Student: The target is a DUF4878 domain-containing protein from Bacteroidota: MKKTGFFALCILIMAASCSRQQNPTGIARDFLQAFFSSDYQQAREYAAPELFEILDQTQAILDSLEEVEYEEVKSYLSAINITVEDPEEVTKDTVRLRYRVEFSRLPEPGESTLSLRKIKGTWKVYALD

The starting antibody Fv, with heavy (HC) and light (LC) chains each numbered sequentially, is: VH: QVQLQESGPGLVKPSETLSLTCTVSGFSVSDAPWHWVRQAPGKGLEWLGVIYLYGITFYNTPFTSRLTISVDTSKNQFSLKLSSVTAADTAVYYCARRNKDGIQHWGQGTLVTVSS VL: EIVLTQSPDFQSVTPKEKVTITCRASQSVSDRLHWYQQKPDQSPKLLIKHASTLLSGIPSRFSGSGSGTDFTLTINSLEAEDAATYYCQQASGLTKTFGQGTKLEIK

The predicted pose of the binder on its target:
């Protein structure tokens, strides 16, 4: 039994998990991709509890649209491009990032900021500005 | 109970920008599509535009180059800016909320006069 | 752009009579046609959604019909309080348009 092989596999698995969980930019990008493409169940995976009501309310807005209106809105959300700037540390466990979202069918990009905090070693989005 | 209140200057000079704000009570400004509609004195209703989730906006064709609708979530408000106004832009301006039944919640309207 | 043309522009009517207002769309809007009432110095009020569905609290003397391009608002027994301007509005897409309005006055 090779202890080196076992440790290398565990380190690789842990390193990939730790890299993603220790990388607030990656979490921010994944959250923003899901959120702006209206996949709120996926977005919830990257969110802190503070955002759960907002995600549920945003889903409810889409569910309240007339069927034709819903399909047209969804068509504008189907092709998006997310750009995230380097994180700005607010505290050792909180960061803020500027982002830009482009919808291919809309002429103007959206720009704003996103806040993340570390929860039990994992970065989660807790605020949208 | 949803309440909408338009505010802004009642007089705007030609070529300047008309700017109005709608203050929302009883709902979050993030909770629905928000509309602007205007009515020139003695004339019919004219739909101007709508803002959906994420700041996605759609404007009535004649206004696409002059109209901006935006949301300020911190103040629970949404706004209208109409650039390069003329006397033809004199109207009562309404903000409104759409729900699944249509545009049911309207502000009381505010008259904006464009005059030298 | 979808243009809505109402007929008539103006009608002077006798109480208790039947009133018919039409709205014609330049292209099909399916059943995505709404009717609004606006009394003087008031905000518009939604009466009918989706061509024929009466909103809660609206008197049963109001009814709507039609689909596609031709729509009708009917007031079966006009009351004095029904003196107002009536607008059709299409909602078949993300942009909306209103008809030019029909003003009803009491004789």
């Amino acid at each position: 039994m090779k202890k080196t092989g076992f440790f290398a596999l565990c380190i690789l698995i842990m390193a990939a998990s730790c890299s993603r969980q220790q990388n607030p930019t990656g979490i921010a990008r994944d959250f923003l991709q899901a959120f702006f493409s209206s996949d709120y169940q996926q977005a919830r995976e990257y969110a802190a509890p503070e955002l759960f009501e907002i995600l549920d309310q945003t889903q409810a807005i889409l569910d309240s649209l007339e069927e034709v209106e819903y399909e047209e809105v969804k068509s504008y959300l189907s092709a998006i491009n997310i750009t995230v700037e380097d994180p700005e540390e607010v505290t050792k466990d909180t960061v803020r990032l500027r982002y830009r979202v482009e919808f291919s069918r809309l002429p103007e990009p959206g720009e704003s900021t996103l806040s993340l905090r570390k929860i039990k070693g994992t970065w989660k989005v807790y605020a949208l500005d | 109970q949803v309440q909408l209140q338009e505010s802004g200057p009642g007089l705007v000079k030609p070529s300047e920008t008309l700017s109005l704000t709608c203050t929302v009570s009883g709902f979050s400004v993030s909770d629905a599509p928000w509309h602007w509609v205007r009515q020139a004195p003695g004339k019919g209703l004219e739909w101007l535009g709508v803002i959906y989730l994420y700041g996605i906006t759609f404007y009535n064709t004649p206004f696409t180059s002059r109209l901006t609708i935006s949301v300020d979530t911190s103040k629970n408000q949404f706004s209208l800016k109409l650039s390069s106004v003329t006397a033809a832009d004199t109207a009562v301006y309404y903000c409104a909320r759409r729900n699944k039944d249509g545009i049911q919640h309207w502000g009381q309207g505010t008259l904006v006069t464009v005059s030298s | 752009e979808i243009v809505l043309t109402q007929s008539p522009d103006f009608q002077s009517v006798t109480p208790k009579e039947k009133v018919t207002i039409t709205c014609r769309a330049s292209q099909s809007v399916s059943d995505r046609l709404h009717w609004y009432q606006q009394k003087p110095d008031q905000s518009p009020k939604l009466l009918i959604k989706h061509a024929s569905t009466l909103l809660s609290g609206i008197p049963s003397r109001f009814s709507g019909s039609g689909s596609g391009t031709d729509f009708t608002l009917t007031i079966n027994s006009l009351e004095a309080e029904d003196a107002a301007t009536y607008y059709c509005q299409q909602a078949s897409g993300l942009t909306k348009t209103f008809g030019q309005g029909t003003k009803l006055e009491i004789k």

Tutor: Every structure and outcome here is predicted, not measured.

Student: Does HC K100N with LC L94H weaken or strengthen association with the target?

Tutor: It is predicted to weaken it greatly. In the starting design, our reference, LC L94 rests against target E69 and E72, while HC K100 grazes target S64 and E66. The variant cannot be placed reliably, so neither substitution can be singled out.

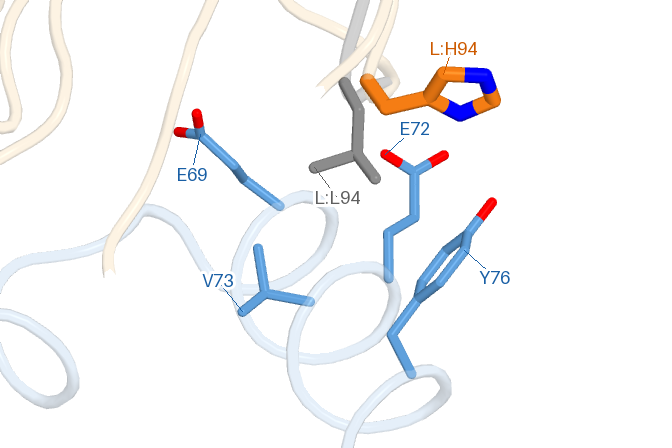
LC L94H near target E69 and E72, with the old side chain gray, the new one orange and target residues blue. Each close-up shows one of several predicted models, with close polar atoms joined by dashes; the discussion ignores those that don't recur across predictions.

Student: Does binding rise after LC H50R?

Tutor: No, predicted binding stays about flat, so the reference stands. The histidine hydrogen-bonds to target E66, which arginine hardly reaches. New packing of LC L94 against target V68 may offset that loss.

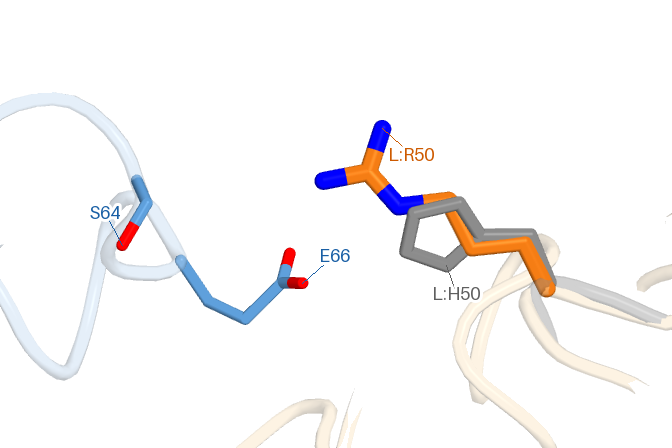
LC H50R near target S64 and E66, with the old binder overlaid on the new pose.

Student: How does HC Y54S affect the thermodynamic favourability of binding?

Tutor: Computed favourability drops sharply. This CDR-H2 tyrosine nestles against target F35, F36, L77 and F103, hydrogen-bonding to Y40 and the F35 backbone. The serine variant has no dependable pose. Serine is probably too short to cover that hydrophobic patch or reach those partners.

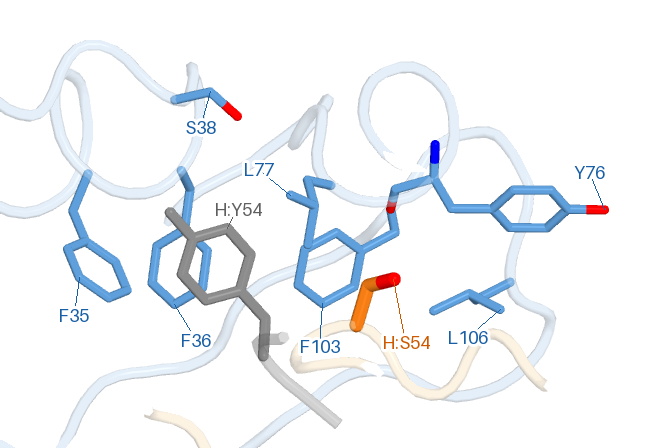
HC Y54S near target F35, F36, L77 and F103.

Student: Do HC Y52E and L53Y together weaken or strengthen association?

Tutor: They weaken the modelled association. HC Y52 lies against target L65, E69 and V73, hydrogen-bonding to E69, and HC L53 meets target L62. The variant's placement is uncertain. Glutamate might repel target E69, but either substitution could be responsible.

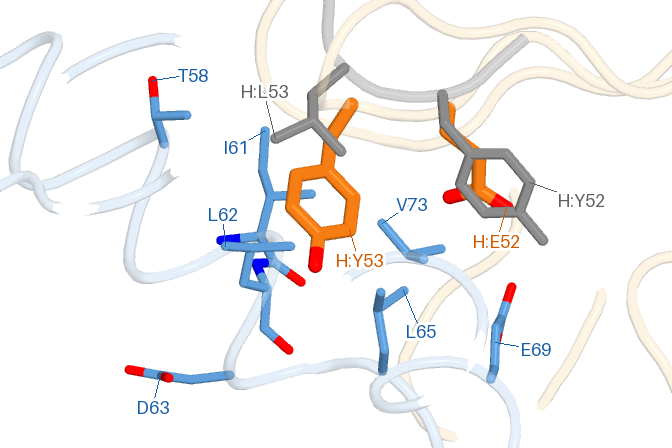
HC Y52E and L53Y overlaid on the reference pose, near target L62, L65, E69 and V73.

Student: Does binding rise after HC D31G with LC R32K?

Tutor: Yes, predicted binding rises greatly, making this the reference. HC D31 skims target Q57 and I61, and glycine skims only I61. LC R32 forms a salt bridge with target E66, whereas lysine finds no steady partner. LC H50 also loses its hydrogen bond.

Meanwhile, HC K100 gains packing on target E66 and a backbone-to-backbone hydrogen bond with S64, and LC L94 reaches target V68. The loops may settle better, but neither substitution earns the credit alone.

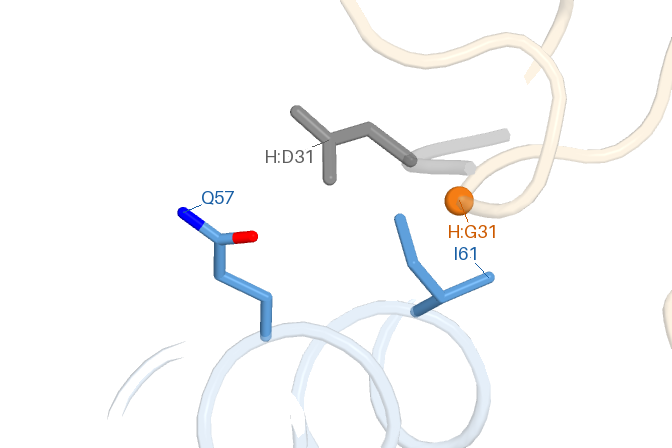
HC D31G near target Q57 and I61.

Student: What happens to favourability with LC L94N?

Tutor: It goes down in the prediction. Asparagine keeps the leucine's contacts with target E69 and E72 but loses V68, suggesting that this CDR-L3 position prefers a nonpolar side chain. Target E66 trades salt bridges with HC R98 and LC K96 for one with LC K32, and the HC K100 backbone bond disappears.

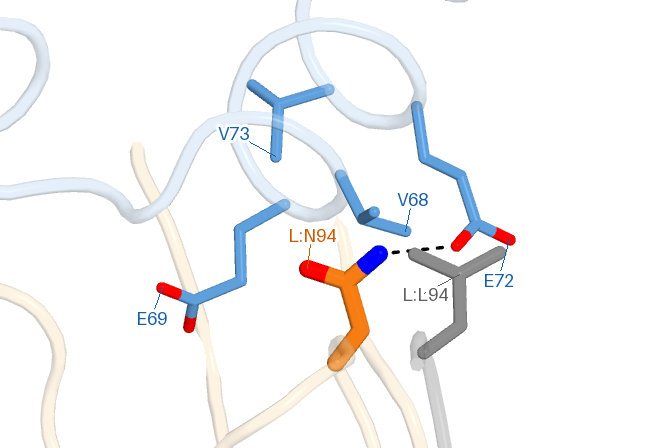
LC L94N near target V68, E69 and E72.

Student: Does HC G31L weaken or strengthen association?

Tutor: It is predicted to do neither, so glycine stays. Leucine packs against target Q57 and I61, where glycine only brushes I61, and HC F58 gains contact with target V73. The extra packing apparently adds little.

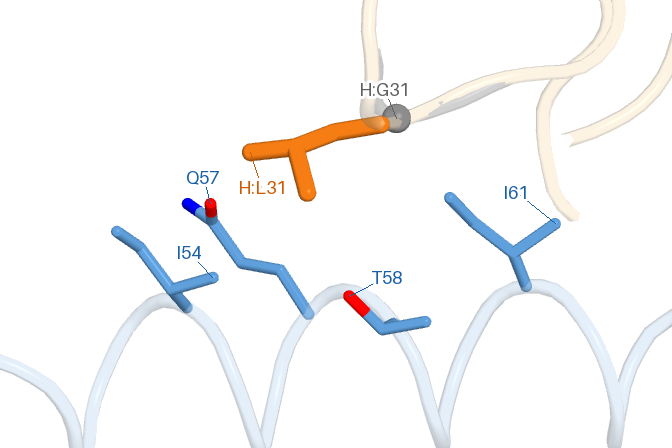
HC G31L near target Q57 and I61.

Student: Does binding rise after HC Y52V?

Tutor: Yes, computed binding rises, and this becomes the reference. Valine keeps target L65 but gives up the tyrosine's contacts with E69 and V73. HC P33 now meets target I61, and LC K32 pairs with target E66. HC I56, R98 and K100 lose interactions with target L106, E66 and S64, respectively. A compact hydrophobic residue may let neighbouring loops fit better.

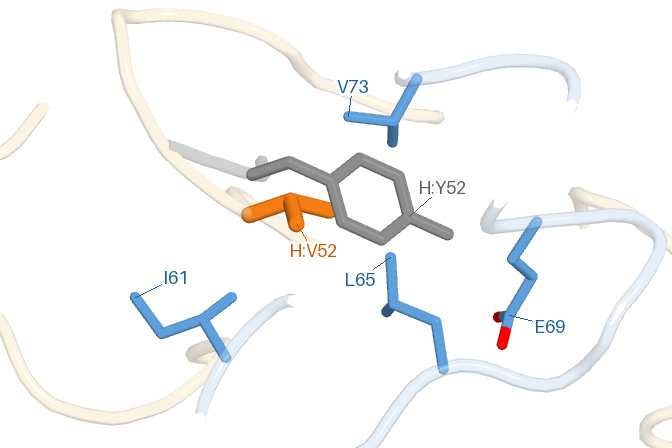
HC Y52V near target I61, L65, E69 and V73.

Student: How is favourability affected by HC A32S with LC K96R?

Tutor: Predicted favourability goes up, and both substitutions join the reference. At HC 32, alanine and serine alike just graze target I61. LC K96 has a salt bridge to target E69, while arginine makes no lasting target contact. HC L53 gains target I61, and LC L94 leaves target E69. These contacts do not clearly explain the gain.

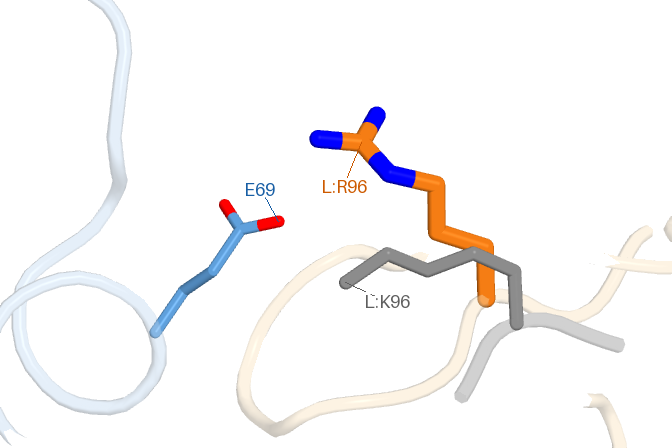
LC K96R near target E69.

Student: Does HC V52F with LC K32R weaken or strengthen association?

Tutor: It weakens the modelled association greatly. Phenylalanine still contacts target L65, and arginine still bridges to target E66. Target E69 loses HC F58 but gains LC L94 and R96. Added bulk may disturb the fit, though the contacts show no clear cause.

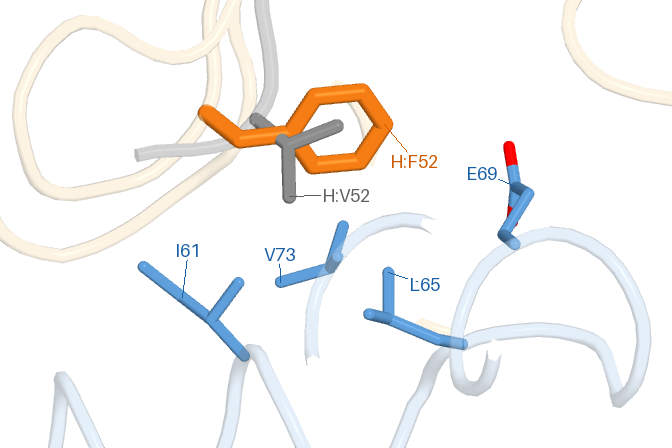
HC V52F near target L65, E69 and V73.

Student: Does binding rise after HC I56Y with LC K32R?

Tutor: No, it is expected to fall. Isoleucine sits against target V73 and Y76, whereas tyrosine spreads over Y76, L77, F103 and L106 and hydrogen-bonds to the S104 backbone. Arginine keeps the salt bridge to target E66 but loses the lysine's packing there. This trial and the previous one share LC K32R, which makes it a suspect, but neither isolates it.

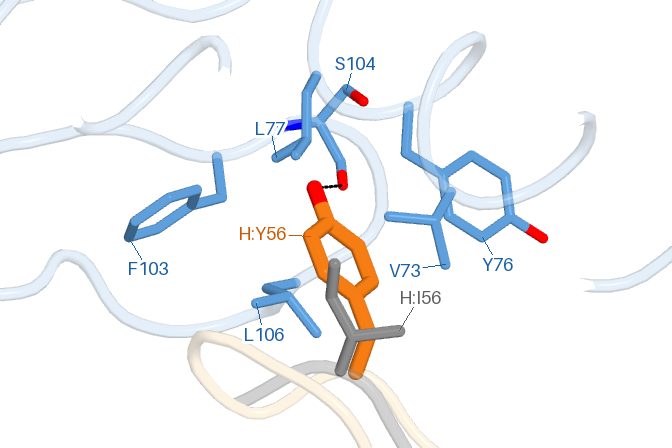
HC I56Y near target V73, Y76, L77, F103, S104 and L106.

Student: What does LC K32Y do to favourability?

Tutor: Computed favourability goes down. Tyrosine still touches target E66 but cannot form the lysine's salt bridge, which probably matters beside this acidic loop residue. Heavy-chain contacts also shift: HC V52 loses target L65, for example, while HC Y54 gains target T58.

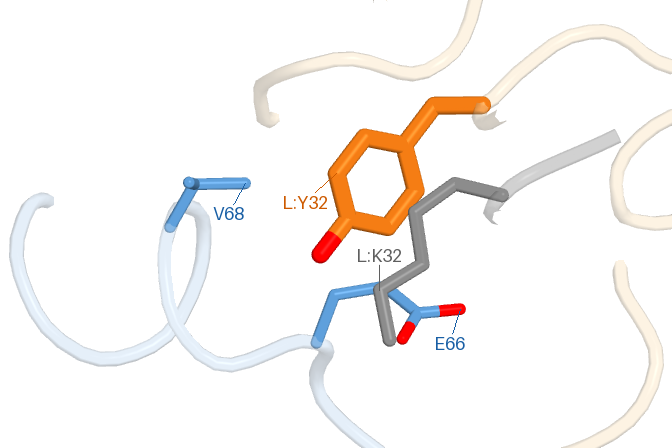
LC K32Y near target E66 and V68.

Student: Do HC F27Y and V52K together weaken or strengthen association?

Tutor: They are predicted to weaken it greatly. HC 27 loses its faint contact with target Q57. Lysine at HC 52 retains target L65, and both it and LC R96 gain salt bridges to target E69. Placing a long, charged side chain against a leucine may cost more than those bridges repay, although HC F27Y could contribute.

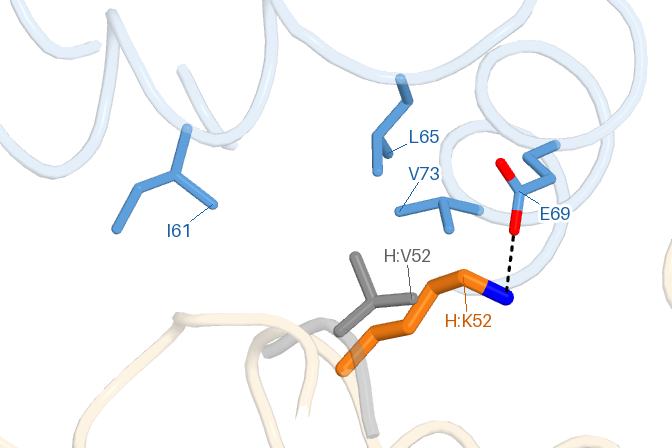
HC V52K near target L65 and E69.

Student: Does binding rise after HC F58Y?

Tutor: No, predicted binding falls. Phenylalanine lies along target E69, E72 and V73. Tyrosine loses E69, which engages LC L94 and R96 instead. The added hydroxyl may fit poorly against this helix.

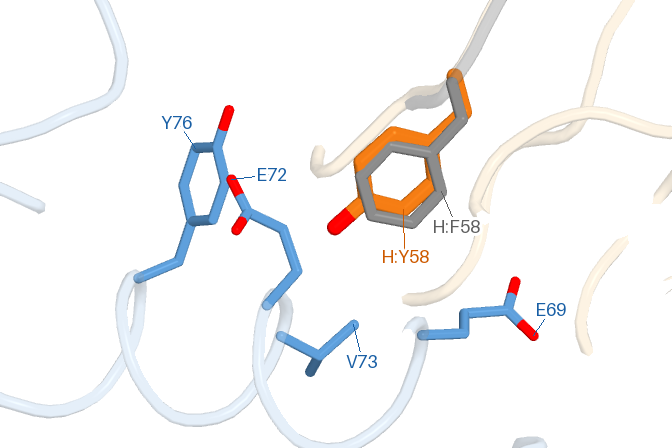
HC F58Y near target E69, E72 and V73.

Student: Which design is best overall?

Tutor: The reference carrying HC D31G, A32S and Y52V with LC R32K and K96R, which is predicted to bind far better than the start: VH: QVQLQESGPGLVKPSETLSLTCTVSGFSVSGSPWHWVRQAPGKGLEWLGVIVLYGITFYNTPFTSRLTISVDTSKNQFSLKLSSVTAADTAVYYCARRNKDGIQHWGQGTLVTVSS VL: EIVLTQSPDFQSVTPKEKVTITCRASQSVSDKLHWYQQKPDQSPKLLIKHASTLLSGIPSRFSGSGSGTDFTLTINSLEAEDAATYYCQQASGLTRTFGQGTKLEIK

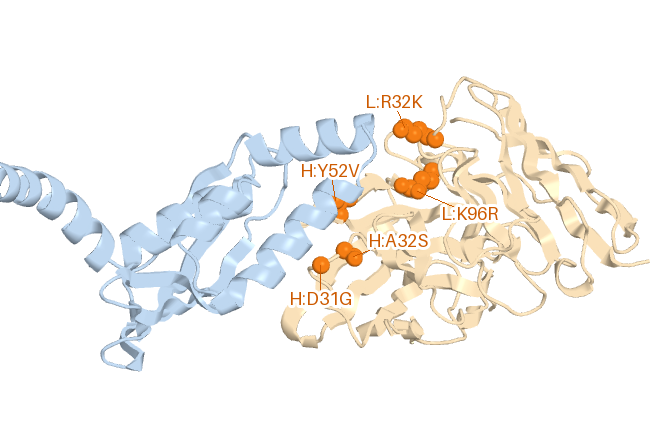
The final complex, with the target pale blue, the binder pale orange and side chains that differ from the start as orange spheres.

Student: What does this target want from a binder?

Tutor: The predictions favour a largely hydrophobic CDR-H2. Tyrosine at HC 54 supplies a ring for target F35, F36, L77 and F103, along with hydrogen bonds. Compact valine at HC 52 suits target L65, while HC I56 and F58 cover the target helix around V73. HC P33 and L53 meet target I61, and leucine at LC 94 suits target V68 and E72.

They also favour positive charge at particular places: LC K32, supported by LC H50, at target E66, and HC R98 at target E69.

Single substitutions argue against serine at HC 54, asparagine at LC 94, and tyrosine at HC 58 or LC 32. Paired ones argue, less firmly, against charge or added bulk at HC 52 and arginine at LC 32. Extra contacts or salt bridges alone do not reliably improve predicted binding.